# Remodelling a nanobody against dUTPase

The binding surface on deoxyuridine 5'-triphosphate nucleotidohydrolase (dUTPase) was a patch of strands and adjoining loops, where tyrosines and aliphatic side chains lay among acidic and basic ones. The binder was a nanobody, numbered here sequentially along its chain instead of by an antibody scheme. Nothing was measured in a laboratory: every structure, and every verdict on the interface, came from computational prediction.

Target sequence: MPGNKDLRTLLKFTRLTDNAFPPVKGSDRAAGFDLKSAYDYKVPAKGKELVKTDLQIELPTGCYGRVAPRSGLAVKNFIDVGAGVIDEDYRGNVGVVLFNHSDQDFVVKKGDRIAQLICEVIFHPDLLEVENLTETKRANGGFGSTGTQ

Starting nanobody: QVQLVESGGGLVQPGGSLRLSCAASGSDFSEHEKGWYRQAPGKQRELVAHISSTEIANYADSVKGRFTISRDNAKNTVYLQMNSLKPEDTAVYYCNEDGGYAGYSGGGPGDGYDSWGQGTQVTVSS

Co-folded model of the target and the binder:
Amino acid sequence: MPGNKDLRTLLKFTRLTDNAFPPVKGSDRAAGFDLKSAYDYKVPAKGKELVKTDLQIELPTGCYGRVAPRSGLAVKNFIDVGAGVIDEDYRGNVGVVLFNHSDQDFVVKKGDRIAQLICEVIFHPDLLEVENLTETKRANGGFGSTGTQ
Amino acid sequence: QVQLVESGGGLVQPGGSLRLSCAASGSDFSEHEKGWYRQAPGKQRELVAHISSTEIANYADSVKGRFTISRDNAKNTVYLQMNSLKPEDTAVYYCNEDGGYAGYSGGGPGDGYDSWGQGTQVTVSS
């Protein structure tokens, strides 16, 4: 295990412009940080738009950033988030791809909460090709198993 | 590769007008947000205006009501109409195309970073 002595895991961010809004957690145990639009946009009916936050981020070591939908927008406005994987070494403007599955244009105003950012720990394994994999209880004898003689 | 070429800069008196043009090549023009930024001597580059792929325009407060950004997707060109020019508008103006998709690992060309033109000088003085 790495010898990380920092008792707080940090998501670092900067604002690229004065139009940016800091990420916001709705509660201490919320899964993600709300992301706010830096500008006005329109997501066309049945279409898509890239919404800029004007934020740069530095994810904690070992994490990728997942840009996830907000449940209210998904249920009420049929707003979905596309792509949504931010690599640990990405330092560009954080963008949110919004899909609009409804028949009505969706208006985004500056400062609107449009998605959430979740820092997710993942493994970065090396690949190893093997001849056989270990057996599990779900693997019921492999090939041709039968309930008869 | 994306190339952006600005034109239309020059010297103008206060209260005058200029129209900047930016011709784009090597990109899928209609899919990208386009913008104008400016940089005055000794200052950092700042946003002037941008226009989304769906033609939603956003402006810096200092230029609202005086500048208008527009795009012509058939000519792969973005424009900045600058009216009521002030000495404070003196700067090099840069055309910008957004990097498009951000955050997708292993996705297509570009890492979500913008493309920039070489700039055109605008000088407002009496």

In the starting model, the binder's CDR1 formed salt bridges with target Lys48 and Lys52. CDR2 lay along target Tyr39 to Pro44 and hydrogen-bonded to Glu49, while CDR3 reached target Val85, Asp87, Tyr90 and Val97. Each mutant was made from the running best and compared with it. All replacements were in the binder.

## Threonine 54 to valine and tyrosine 101 to valine

Predicted affinity fell sharply. In CDR2, Thr54 had hydrogen-bonded to target Glu49 and the Lys42 backbone and rested against Pro44. In CDR3, Tyr101 had leaned on target Val97. Valine removed a hydroxyl at the first position and an aromatic ring at the second, but the mutant could not be placed reliably on the target, so neither loss could be singled out. The starting design remained the running best.

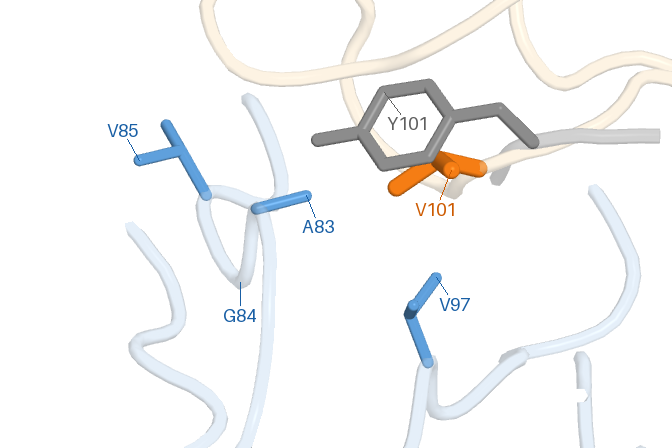
Tyrosine 101 to valine near target Val85 and Val97, with the old side chain gray, the new one orange and target residues blue. In every panel, a dashed line is a polar contact in that particular model; a bond that most other predictions lack is treated as absent in the text.

## Threonine 54 to glutamine and alanine 102 to glycine

This pair was predicted to stabilize the complex and became the running best. Gln54 gave up threonine's hydrogen bonds and lay against target Lys42 and Pro44. In CDR3, Gly102 only grazed target Tyr90, which alanine had pressed against, and binder Tyr113 lost contact with target Gly92. Glutamine's longer chain or glycine's flexibility may have improved the fit, but their contributions were not separated.

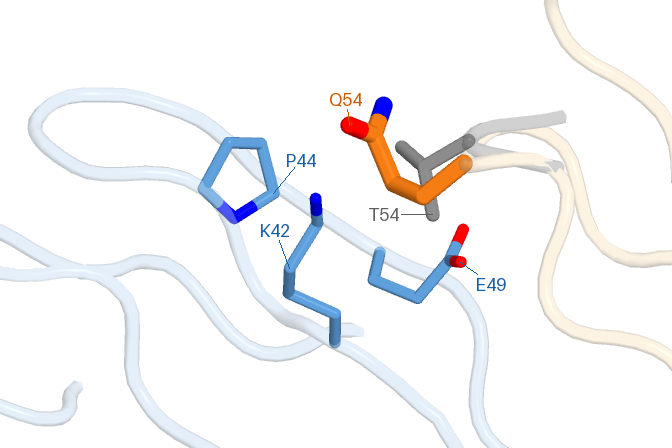
Threonine 54 to glutamine beside target Lys42, Pro44 and Glu49.

## Glycine 102 to valine

Predicted affinity held steady. Valine settled against target Gly95, whereas glycine had only brushed Tyr90. There was evidently room for a small branched side chain, but filling it brought no advantage, and Gly102 was kept.

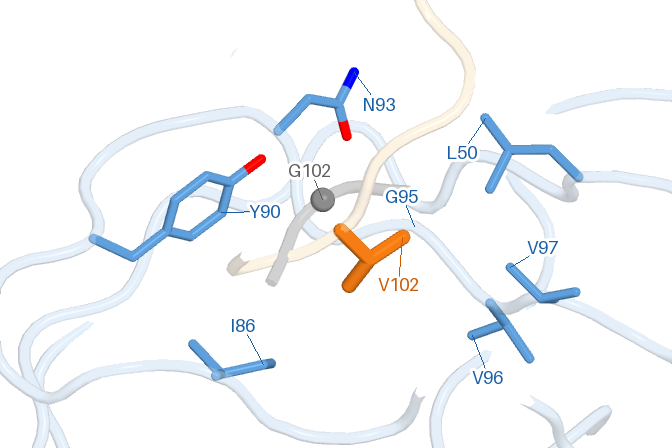
Glycine 102 to valine among target Leu50, Tyr90, Gly95 and Val97.

## Glutamate 33 to serine

Predicted affinity rose, and Ser33 joined the running best. This CDR1 glutamate had made a hydrogen bond to target Tyr41 and a salt bridge to Lys52, whereas serine merely skimmed Tyr41 and Leu50. However, binder His50 now met target Tyr41, binder Asp98 met target Leu50, and binder Tyr113 hydrogen-bonded to the backbone of target Arg91. The smaller side chain probably let its neighbours settle closer. A salt bridge need not repay the cost of crowding an interface or stripping water from a charge.

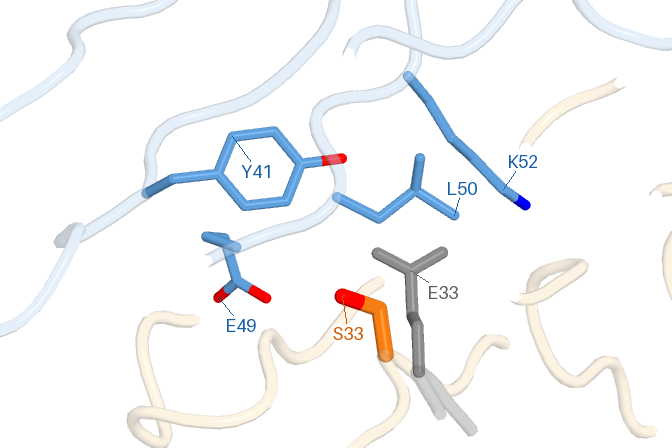
Glutamate 33 to serine near target Tyr41, Glu49, Leu50 and Lys52.

## Lysine 34 to methionine

The replacement was predicted to stabilize the complex and was carried forward. Neither side chain made lasting contact with the target, so the contacts offered no explanation. This position at the end of CDR1 usually points into a nanobody's core, where uncharged methionine may have supported the loop better than lysine.

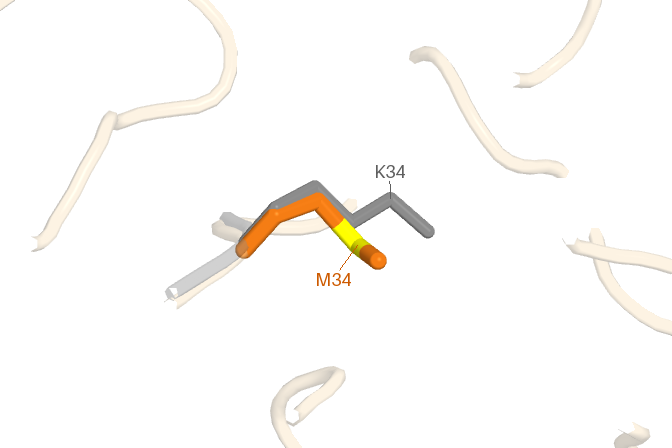
Lysine 34 to methionine, with no target residue near enough to be drawn.

## Glycine 102 to lysine and glycine 103 to valine

Predicted affinity fell, and both glycines were retained. They had lain lightly against the target around Ile86 and Tyr90, but neither new side chain kept a steady contact. Binder Tyr101 instead engaged target Lys48 and Glu49, suggesting that CDR3 had shifted. Valine had been tolerated at 102, so the cause could have been lysine's length and charge, the added bulk at 103, or both.

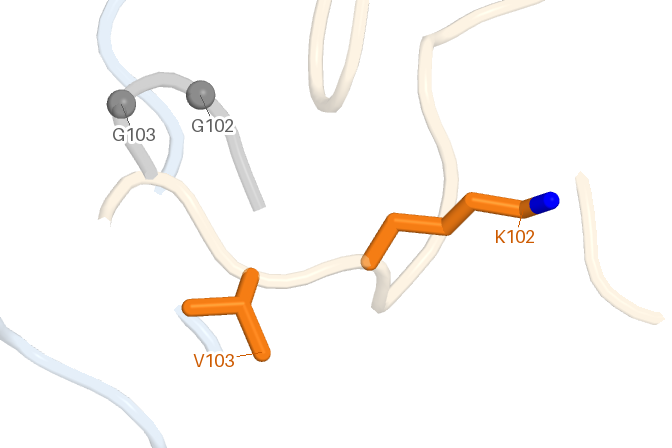
Glycine 102 to lysine and glycine 103 to valine, with the old binder overlaid on the new pose and no target residue near enough to be drawn.

## Serine 33 to tryptophan

This mutant was predicted to destabilize the complex severely, so Ser33 stayed. Tryptophan lay against target Tyr41, which serine had only skimmed, but binder His50 and Ser52 both lost their hold on that ring. The salt bridge from binder Glu31 to target Lys48 also disappeared, and new CDR3 contacts with target Leu50 and Val85 did not compensate. Together with the glutamate result, this suggested that position 33 had little room to spare.

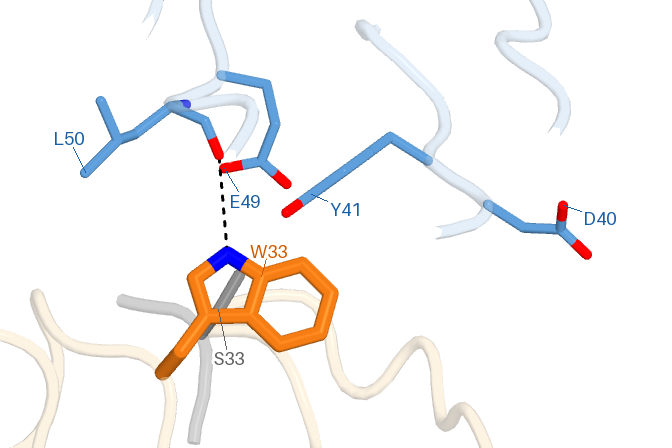
Serine 33 to tryptophan beside target Asp40, Tyr41, Glu49 and Leu50.

## Serine 105 to glycine

Predicted affinity was essentially unchanged. In CDR3, the hydrogen bond from Ser105 to target Asp87 gave way to a main-chain bond between Gly105 and target Val85. One polar link apparently substituted for the other, and the running best kept serine.

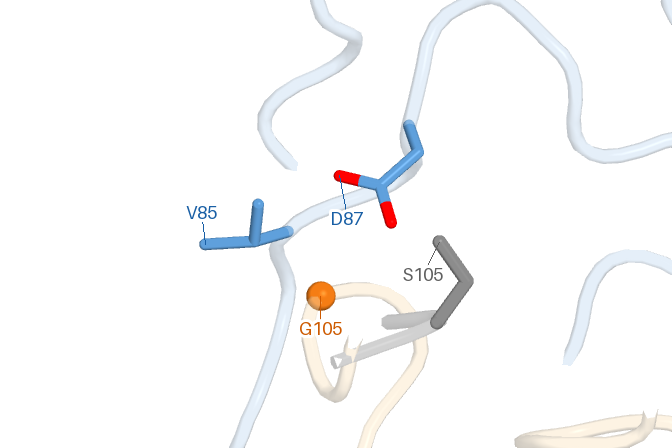
Serine 105 to glycine near target Val85 and Asp87, with the old binder overlaid on the new pose.

## Asparagine 58 to aspartate

The complex was predicted to be about as stable as before. In CDR2, Asn58 had touched target Tyr39 and Asp40 and hydrogen-bonded to the Asp40 backbone. Aspartate, which lacks the amide donor, lost Asp40 but kept Tyr39, gaining a hydrogen bond to target Asn19 and a salt bridge to Lys110. The exchange seemed an even one, and Asn58 remained.

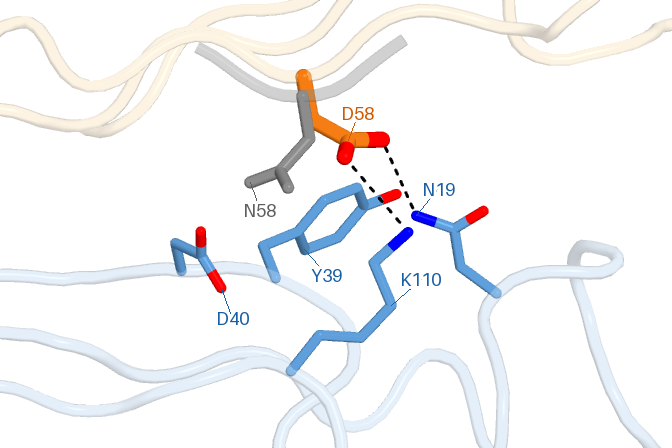
Asparagine 58 to aspartate among target Asn19, Tyr39, Asp40 and Lys110.

## Aspartate 98 to asparagine

Predicted affinity showed no clear change, and the replacement was not adopted. Like aspartate, Asn98 in CDR3 rested on target Leu50, and it added a hydrogen bond to that residue's backbone and a contact with Lys52. The negative charge therefore appeared dispensable, although the extra contacts earned nothing overall.

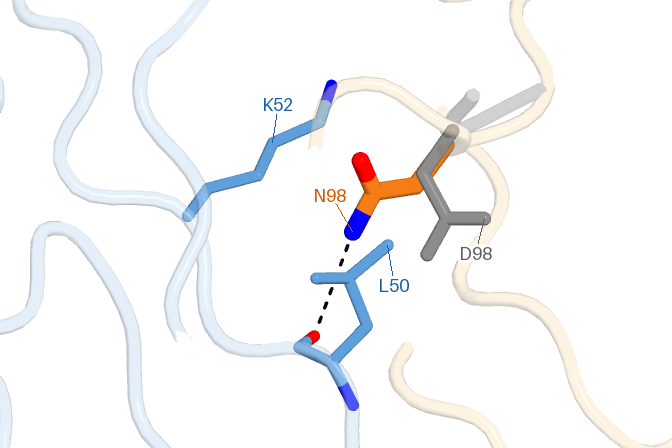
Aspartate 98 to asparagine beside target Leu50 and Lys52.

## Serine 53 to proline and tyrosine 101 to phenylalanine

The pair was predicted to destabilize the complex and was set aside. Pro53 in CDR2 still touched target Glu49 but could not donate serine's hydrogen bond. Phe101 sat more firmly on target Leu50 and Val97 than tyrosine had, while binder Asp98 lost Leu50. The missing bond to Glu49 was a plausible cause, though neither replacement was tested alone.

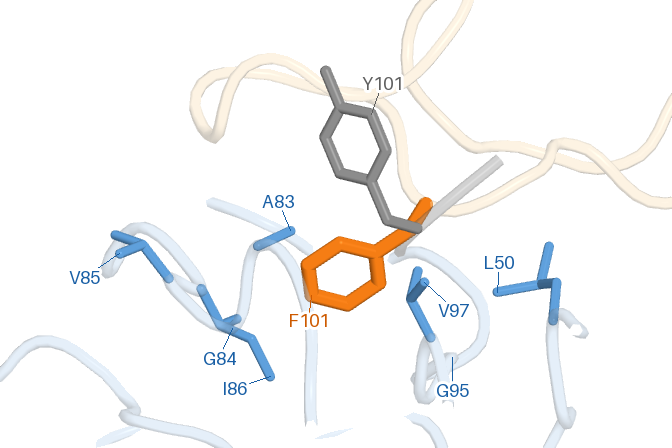
Tyrosine 101 to phenylalanine near target Leu50, Val85 and Val97.

## Glycine 103 to phenylalanine

Predicted affinity dropped, leaving Gly103 in place. Glycine had brushed the target loop around Ile86, whereas the ring reached target Leu50, Tyr90, Gly95 and Val97. These hydrophobic partners suited phenylalanine, and binder Tyr101 and Ser105 also gained contacts. Yet binder Asp98 lost target Leu50, and binder Asp114 lost its salt bridge to target Lys52. Bulk here probably displaced other parts of CDR3, an interpretation also consistent with the Val103 mutant.

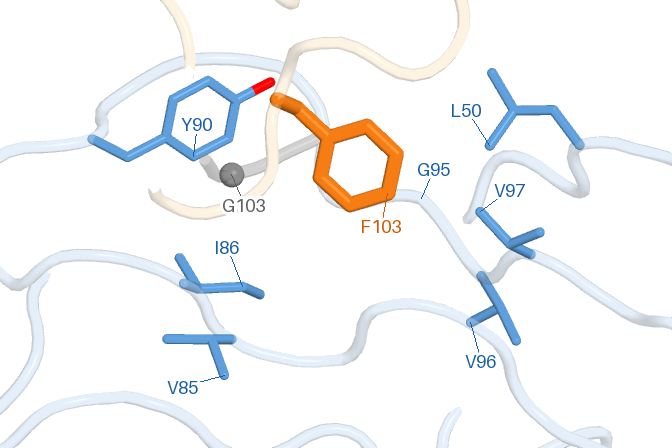
Glycine 103 to phenylalanine among target Leu50, Tyr90, Gly95 and Val97.

## Glutamine 54 to serine and tyrosine 113 to glutamine

A steep fall in predicted affinity followed, and neither replacement was kept. Ser54 recovered the hydrogen bonds that threonine had made to target Lys42 and Glu49, but left Pro44. In CDR3, Tyr113 had lain on target Tyr90 and Gly92 and bonded to the Arg91 backbone, while Gln113 made no lasting contact. Binder Asp98 also lost target Leu50. Removal of the aromatic anchor was the likelier cause, although the pairing left this unproven.

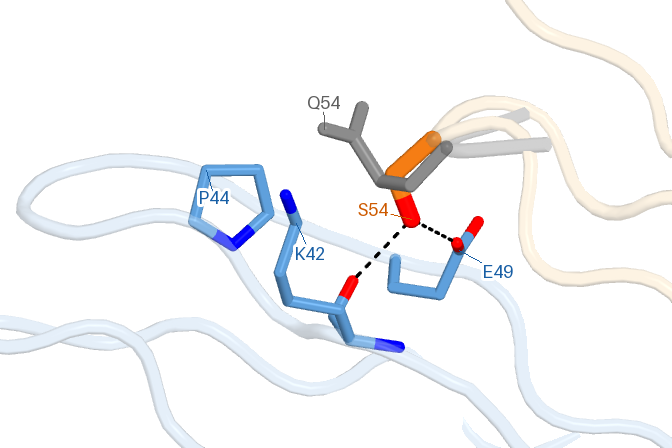
Glutamine 54 to serine beside target Lys42, Pro44 and Glu49.

## Serine 52 to proline and glycine 112 to alanine

This combination was predicted to destabilize the complex greatly, and the running best stood. Pro52 in CDR2 preserved serine's contact with target Tyr41. Ala112 in CDR3 kept the backbone hydrogen bond to target Tyr90 and added packing against it. Elsewhere, binder Tyr101 replaced Asp98 against target Leu50. These modest changes did not account for so large a loss. Both replacements restrict backbone angles, so either might have strained its loop.

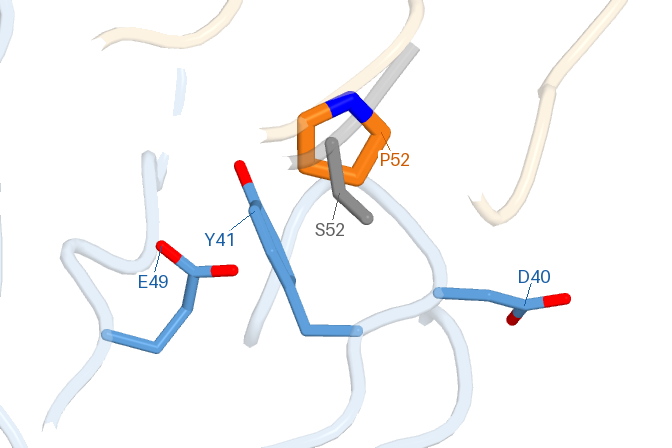
Serine 52 to proline near target Asp40, Tyr41 and Glu49.

## Glycine 100 to glutamate

Predicted affinity declined, and Gly100 was retained. Both residues only grazed target Leu50, and binder Ser105 gained a contact with target Val85, so the contacts did not explain the decline. Glutamate may have cost CDR3 some flexibility or placed an unpaired charge near a hydrophobic surface.

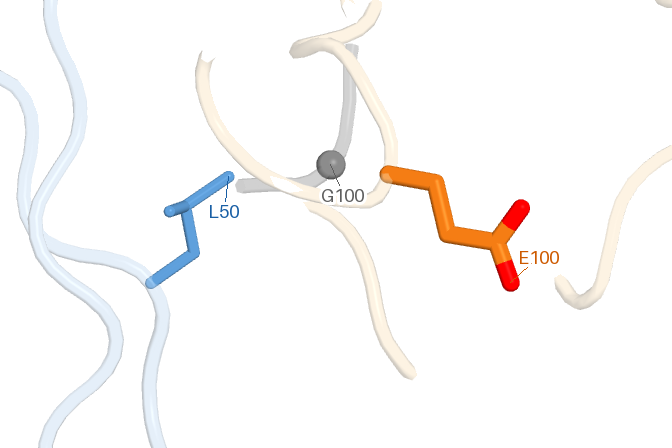
Glycine 100 to glutamate beside target Leu50.

## The resulting design

The best design overall carried glutamate 33 to serine, lysine 34 to methionine, threonine 54 to glutamine and alanine 102 to glycine. Its interface was modelled with confidence, and its predicted affinity was far above that of the start.

Final nanobody: QVQLVESGGGLVQPGGSLRLSCAASGSDFSEHSMGWYRQAPGKQRELVAHISSQEIANYADSVKGRFTISRDNAKNTVYLQMNSLKPEDTAVYYCNEDGGYGGYSGGGPGDGYDSWGQGTQVTVSS

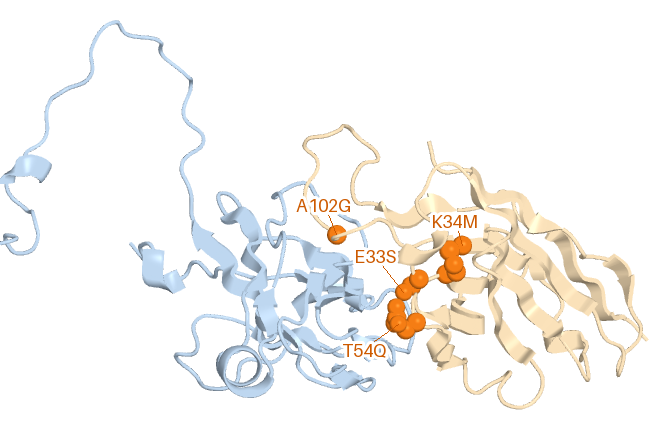
The final complex, with the target pale blue, the binder pale orange and the side chains that differ from the start as orange spheres.

## What the predictions favored on this target

The predictions favored close coverage of the target's Tyr39 to Pro44 stretch by binder Leu47, His50, Ser52, Gln54, Ile56 and Asn58, with aspartate an equal alternative at 58. On the target's Tyr90 to Gly92 loop, they favored an aromatic residue at binder 113 beside the backbone bond from Gly112. Polar partners completed the modelled interface: binder Glu31 for target Lys48, binder Ser53 for target Glu49, and binder Asn96 and Asp114 for target Lys52.

The clearest single-replacement preferences were a small side chain at binder 33, methionine over lysine at 34, and glycine at 100 and 103. Positions 98, 102 and 105 tolerated modest changes. The predictions argued against bulk at 33 or 103 and glutamate at 100. Less certainly, because the evidence came from paired replacements, they also argued against proline at 52 or 53 and against removing Tyr113. Throughout, an added contact was a poor guide to predicted affinity when it came at the expense of its neighbours.